Client: A lone tryptophan marks this mostly helical site on the hemerythrin-like domain-containing protein from Rhodanobacter denitrificans.

The target is: MKLTALLRDQHVRMHRLLAEVQQLGIRKEAGRERLRQLRALIVEHLRHEDAEFYPALQRNAATQELAHTYANEMRQLSAEILGFFDTWQHGGDTLAFGRHYGRLLGLLNRRWAGEEIRLYPAYDQHCRRSDAA

My starting nanobody, numbered sequentially, is: QVQLQESGGGLVQPGGSLRLSCAASGTIANMIRLGWYRQAPGKERELVASIFRDDFTLYAESVEGRFTISRDNVKNTLYLQMNSLKPEDTAMYYCRDVVTNSWGQGTQVTVSS

Predicted structure:
């Protein structure tokens, strides 16, 4: 599986988990379990990006500036994502959770759309290695 | 399960225009992120344009300035207005509800003299 195909698949799975967390809520253990699964998937996703994806973009002159911009934005977004999990991992007020969830969902959807429409195509065009070797 | 159906494809000369439509079984106004994708022969499917519930839009670099994504919440329809069409825009075009990962069946756009 290509790296960007893996990353896109993880976006699909994260969307599904987000919807399940919203439907179940954080007052139920089932909802908190989904929140833990979502956290684990996001951490895995970020690890793939940091270990392979961004270094390849940063080494390539054609993608270097795009990678710098997206990496800086991701650092701030990562802090907000992890803060969200830290805040709600043990439950809490349903209305406050809903407001925070809505803000996070908006940020994630816009970030993932930008990655899928600009960043991942740039990687595939300039940085993807042949699998023939 | 959201059902989506594209229409409006066809054969058009370079420089021409087409408007694609996507009818949805669910309420489009409630869908957080909708997108148009295309797949040319021998290529992978690619995101062309996306629209968000708050009407924020994003475009692939290759179509920016020529294509416009929009929706009509009364008619419950997603649109892609395609102007200044080029042969490289030839592809099967799909609409998608991103959050549910629901796809339409596609409509063919062919740009040829």
């Amino acid at each position: 599986m290509k790296l960007t195909a893996l990353l896109r698949d993880q976006h699909v799975r994260m969307h599904r988990l987000l919807a399940e967390v919203q439907q179940l809520g954080i007052r139920k253990e089932a909802g908190r379990e989904r929140l833990r699964q979502l956290r684990a998937l996001i951490v895995e996703h970020l690890r793939h990006e940091d270990a392979e994806f961004y270094p390849a973009l940063q080494r390539n002159a054609a993608t270097q500036e795009l990678a710098h911009t997206y990496a800086n934005e991701m650092r701030q977004l990562s802090a907000e994502i992890l803060g969200f999990f830290d805040t709600w991992q043990h439950g809490g007020d349903t209305l406050a959770f809903g407001r925070h969830y809505g803000r996070l969902l908006g940020l994630l959807n816009r970030r993932w759309a930008g990655e899928e429409i600009r960043l991942y195509p740039a990687y595939d065009q300039h940085c993807r290695r042949s699998d023939a070797a | 399960q959201v059902q989506l159906q594209e229409s409006g494809g066809g054969l058009v000369q370079p420089g021409g225009s087409l408007r694609l439509s996507c009818a949805a079984s669910g309420t489009i106004a409630n869908m957080i992120r909708l997108g148009w994708y295309r797949q040319a022969p021998g290529k992978e499917r690619e995101l062309v344009a996306s629209i968000f519930r708050d009407d924020f839009t994003l475009y692939a670099e290759s179509v920016e300035g020529r294509f416009t994504i929009s929706r009509d919440n009364v008619k419950n329809t997603l649109y892609l207005q395609m102007n200044s069409l080029k042969p490289e825009d030839t592809a099967m075009y799909y609409c998608r509800d991103v959050v549910t990962n629901s796809w339409g069946q596609g409509t063919q756009v062919t740009v040829s003299s």

Consultant: The structures and outcomes here are all computed predictions, unverified by measurement. Each round builds on the running best, and only improvements carry forward.

Client: Is Arg33Lys predicted to bind better, worse or the same?

Consultant: Far worse. In CDR1, Arg33 touches target Ala113 and forms a salt bridge with Glu116. Lysine keeps the charge but yields no reliable placement, suggesting that arginine's reach and branched head matter.

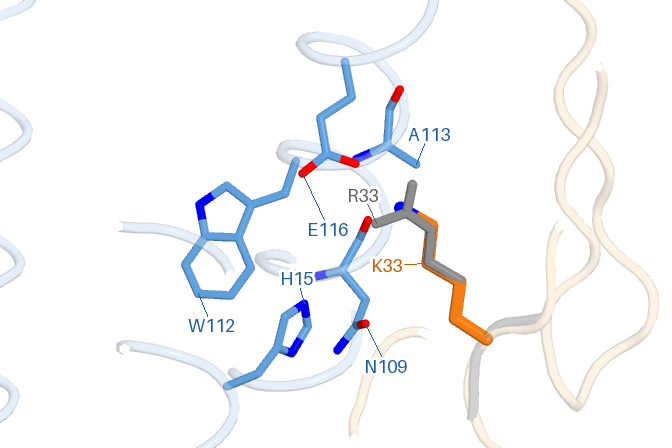
Arg33Lys overlaid on the earlier pose, old side chain gray and new orange, with target residues including Ala113 and Glu116 blue. Only one of the repeated predictions is pictured each time, with dashes for its possible hydrogen bonds; the text counts only contacts that most of the models share.

Client: Is Phe52Tyr favourable or unfavourable?

Consultant: Strongly unfavourable, as modelled. This CDR2 ring lies against target Asn109, Arg110 and Ala113. Tyrosine leaves the docking uncertain, perhaps because its hydroxyl lacks room.

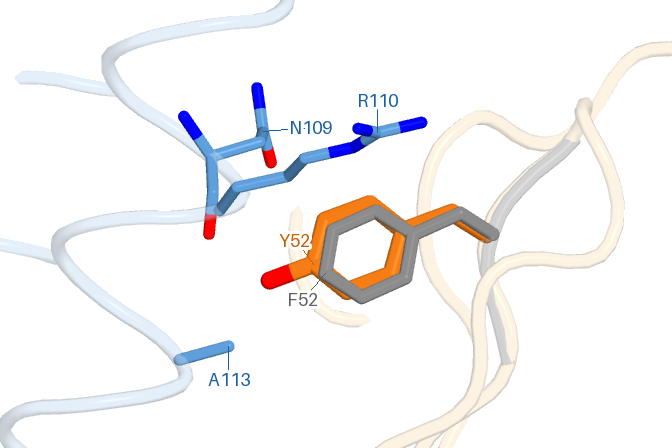
Phe52Tyr overlaid on the earlier pose, beside target Asn109, Arg110 and Ala113.

Client: I need to at least match the running best. Does Ile32Leu+Leu58Tyr clear that bar?

Consultant: No, it is predicted to fall far short. Ile32 in CDR1 meets target Leu105 and Asn109, while Leu58 in CDR2 meets Ala113. No dependable complex emerges, and neither edit can be blamed alone.

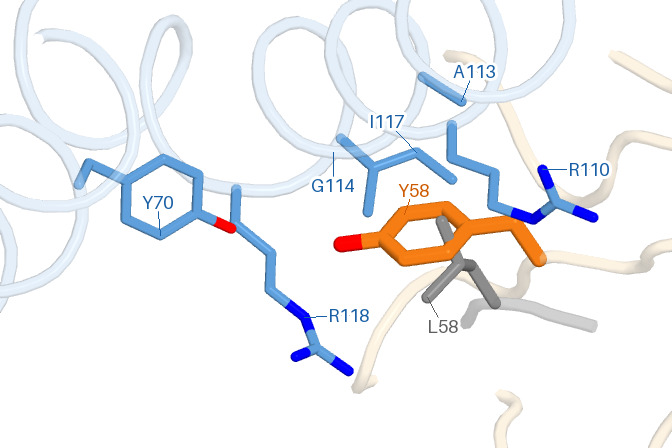
Leu58Tyr near target Ala113 and Ile117.

Client: Is Phe56Trp a stronger binder?

Consultant: No, it is predicted to be much weaker. Either CDR2 ring rests against target Arg110, but binder Leu47 loses contact with target Glu116. The bulkier ring may shift the fit, though the contacts hardly explain so large a drop.

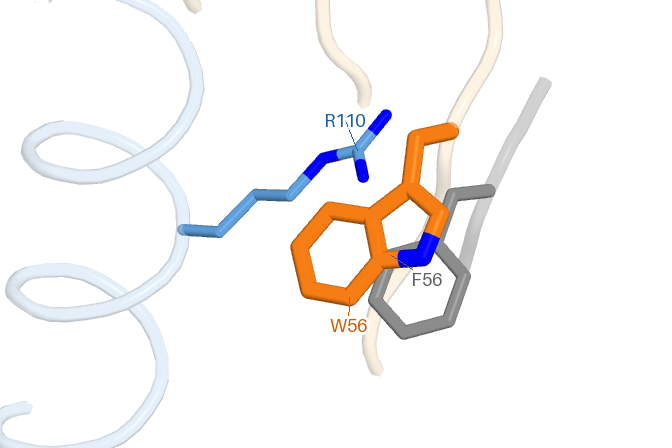
Phe56Trp beside target Arg110.

Client: Would Asp54Ile+Val98Glu make binding worse or better?

Consultant: Far worse, by prediction, with no trustworthy placement. Isoleucine cannot keep the CDR2 salt bridge to target Arg110, and glutamate puts charge where CDR3's valine touches target His15. Either could be costly.

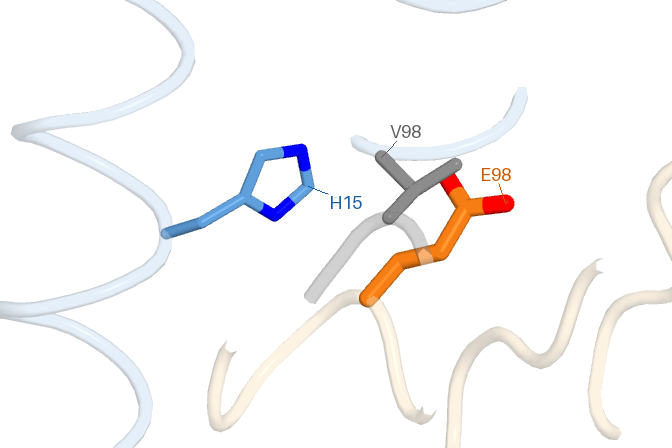
Val98Glu beside target His15.

Client: Does Ile32Glu+Phe52Gln improve on the running best?

Consultant: Yes, predicted binding improves, and both edits stay. Binder Glu32 still touches target Leu105 but leaves Asn109. Binder Gln52 gives up target Ala113, keeps Asn109 and Arg110, and hydrogen-bonds to the Arg110 backbone, which a phenyl ring cannot do. Binder Arg33 also gains a hydrogen bond to target His15. These polar links may explain the pair's advantage.

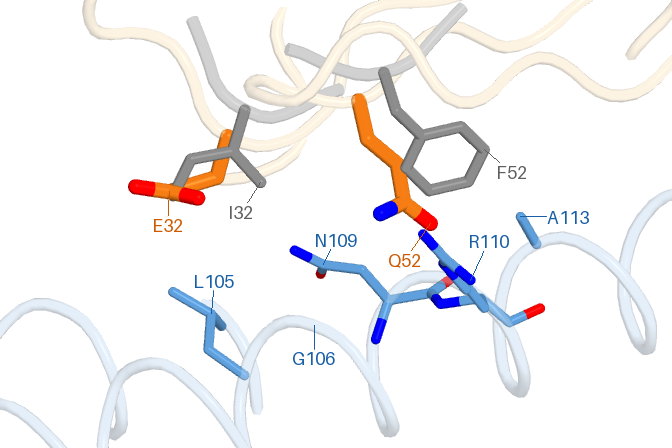
Ile32Glu+Phe52Gln near target Leu105, Asn109 and Arg110.

Client: Is Val98Phe+Thr100Ser better, worse or the same?

Consultant: Better in the model, so both CDR3 edits carry forward. Phe98 meets target His15 as valine does, possibly with a broader face, while position 100 has no lasting contact either way. Hydrogen bonds appear from binder Glu32 to target Asn109 and from binder Gln52 to the target's Gly106 backbone. The credit belongs to the pair.

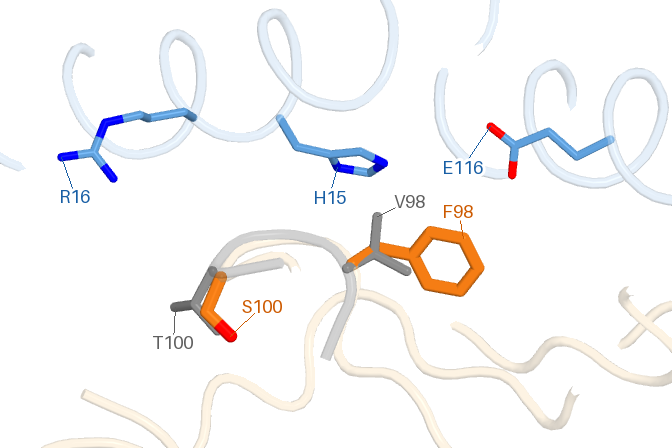
Val98Phe+Thr100Ser with target His15, Arg16 and Glu116.

Client: Is Phe56Tyr+Leu58Asn favourable or unfavourable?

Consultant: Very unfavourable, the model predicts, and the docking becomes doubtful. Binder Phe56 lies along target Arg110, and binder Leu58 now covers target Ala113 and Ile117. Both edits add polarity where greasy surfaces probably fit better.

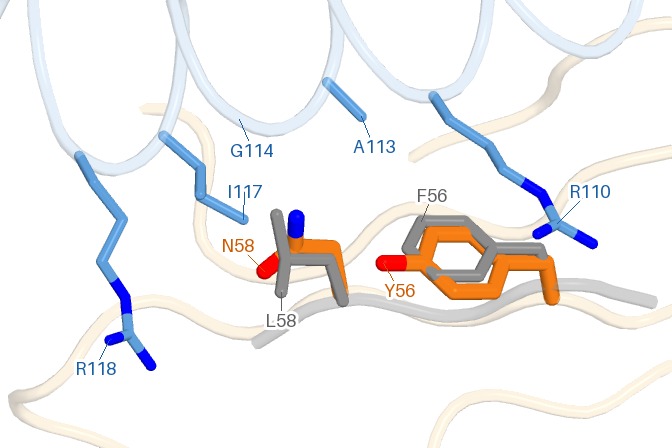
Phe56Tyr+Leu58Asn near target Arg110, Ala113 and Ile117.

Client: Does Leu58Ser at least match the running best?

Consultant: No, its predicted binding falls far short. Serine touches target Ile117 but no longer reaches Ala113. Binder Glu32 loses its hydrogen bond to target Asn109, and binder Glu61 its contact with target Arg118. Leucine's nonpolar bulk seems to help seat the nanobody.

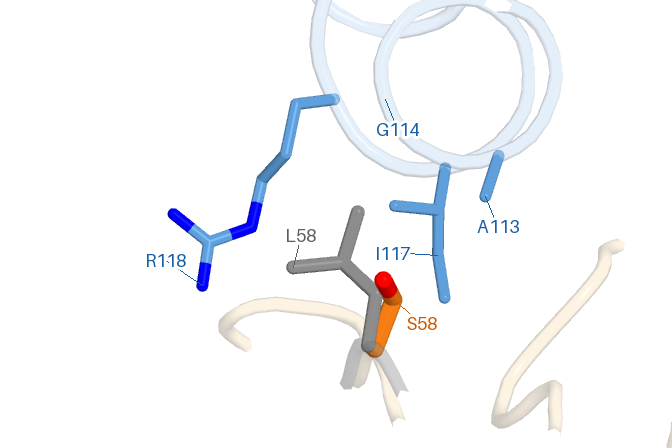
Leu58Ser near target Ala113 and Ile117.

Client: Is Glu32Ile+Arg33Glu a stronger binder?

Consultant: No, it is modelled as much weaker, without a credible placement. Restoring isoleucine removes the group that hydrogen-bonds to target Asn109. Reversing the charge at binder position 33 probably turns attraction to target Glu116 into repulsion.

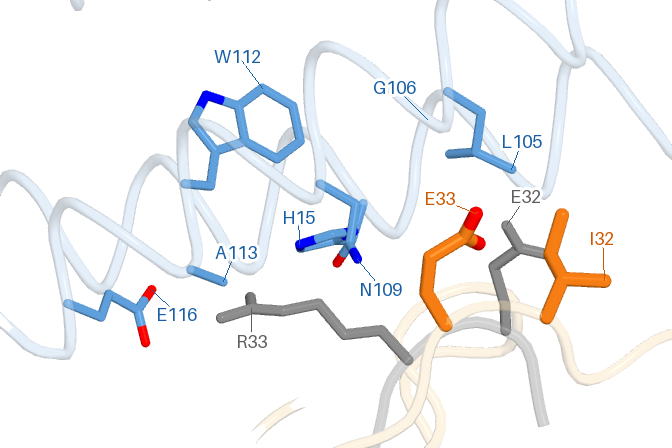
Glu32Ile+Arg33Glu near target Leu105, Asn109 and Glu116.

Client: Would Val99Ser make binding worse or better?

Consultant: Better, as predicted, and it joins the running best. This CDR3 valine only grazes target His15 and Ala19, and serine just brushes His15, so the benefit looks indirect. Binder Arg33 gains hydrogen bonds to the side chain and backbone of target Asn109, while binder Glu32 trades its bond there for simple contact.

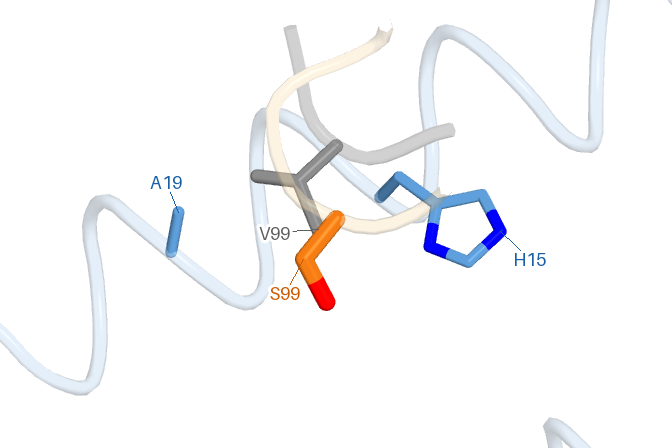
Val99Ser with target His15 and Ala19.

Client: Does Arg33Tyr+Phe56Trp improve binding?

Consultant: No, predicted binding declines sharply. Binder Tyr33 hydrogen-bonds to the target's Ala113 backbone but loses arginine's bonds to Asn109, contact with Trp112 and salt bridge with Glu116. Binder Trp56 still meets target Arg110, though binder Gln52 loses its bond to that residue's backbone. A new hydrogen bond from binder Tyr37 to target Glu116 apparently cannot compensate.

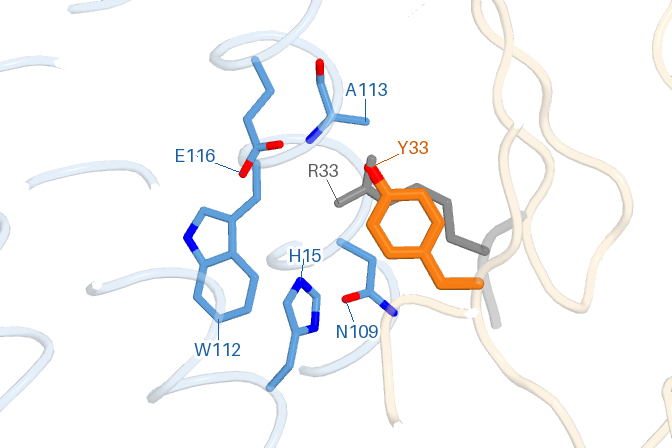
Arg33Tyr near target Asn109, Trp112, Ala113 and Glu116.

Client: Is Arg33Lys+Phe98Met better, worse or the same?

Consultant: Far worse in the prediction, with no settled docking. Methionine removes the ring beside target His15, and lysine probably cannot link target Asn109 and Glu116 as arginine does. That fits lysine's earlier result, though the effects are inseparable here.

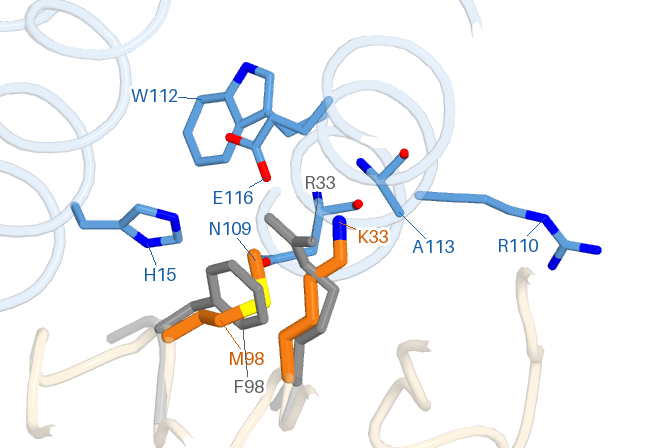
Arg33Lys+Phe98Met overlaid on the earlier pose, near target His15, Asn109 and Glu116.

Client: Is Tyr59Met+Asn101Ser favourable or unfavourable?

Consultant: Strongly unfavourable, as computed. CDR2 position 59 keeps its backbone hydrogen bond to target Arg118, and CDR3 position 101 loses only a glancing contact with target Val12. The harm may be indirect, since binder Arg33 loses touch with target Trp112 and its bond to the Asn109 backbone.

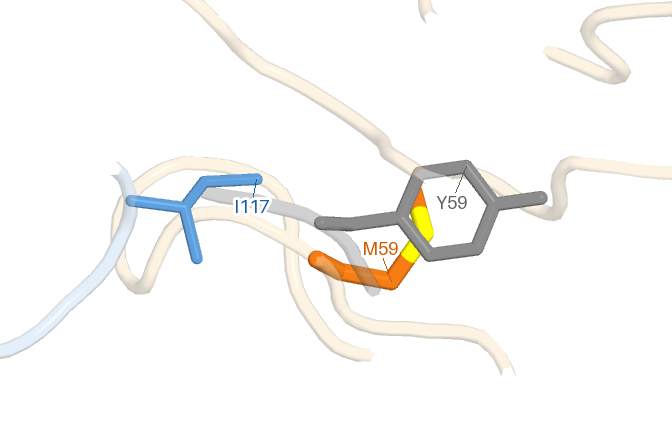
Tyr59Met with target Ile117.

Client: Does Glu32Asn+Phe56Tyr clear the bar set by the running best?

Consultant: No, it is predicted to fall far below. The shorter binder Asn32 keeps target Leu105 but loses Asn109, while binder Tyr56 stays against target Arg110. Binder Arg33 again loses its bond to the target's Asn109 backbone, which may contribute.

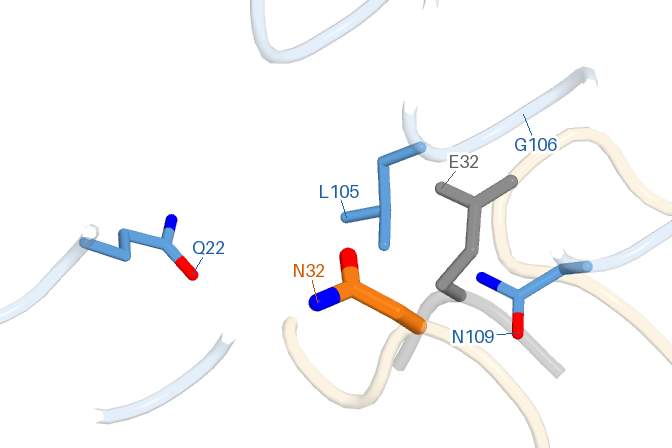
Glu32Asn near target Leu105 and Asn109.

Client: Which design is best overall?

Consultant: The one carrying Ile32Glu+Phe52Gln+Val98Phe+Val99Ser+Thr100Ser. It is predicted to bind far better than the start, with a confidently modelled interface.

Its sequence is: QVQLQESGGGLVQPGGSLRLSCAASGTIANMERLGWYRQAPGKERELVASIQRDDFTLYAESVEGRFTISRDNVKNTLYLQMNSLKPEDTAMYYCRDFSSNSWGQGTQVTVSS

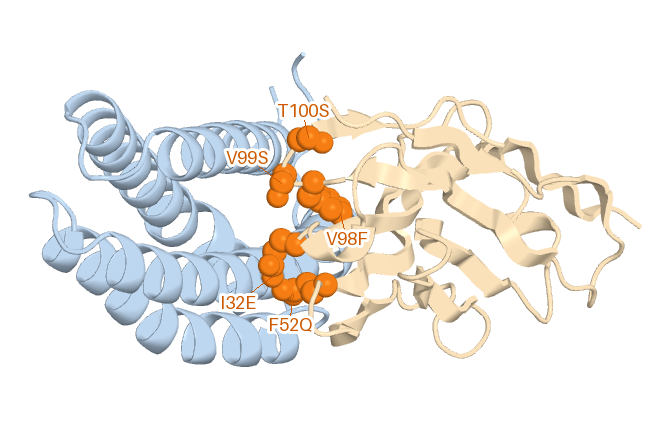
The final complex, target pale blue and binder pale orange, with changed side chains as orange spheres.

Client: What does this target want from a binder?

Consultant: The predictions favour arginine at binder position 33, spanning target Asn109, Trp112, Ala113 and Glu116. Around target Arg110, they favour the binder's hydrogen-bonding Gln52, acidic Asp54 and plain aromatic Phe56. Binder Leu58 supplies nonpolar cover for target Ala113 and Ile117.

At the edges, binder Glu32 meets target Leu105 and Asn109, binder Phe98 meets target His15, and a small polar serine suits position 99. Framework Glu44 and Glu64 pair with target Lys2 and Arg118.

The predictions argue against replacing binder Arg33, enlarging the rings at 52 or 56, or making 58 small and polar. Even conservative swaps can be costly here.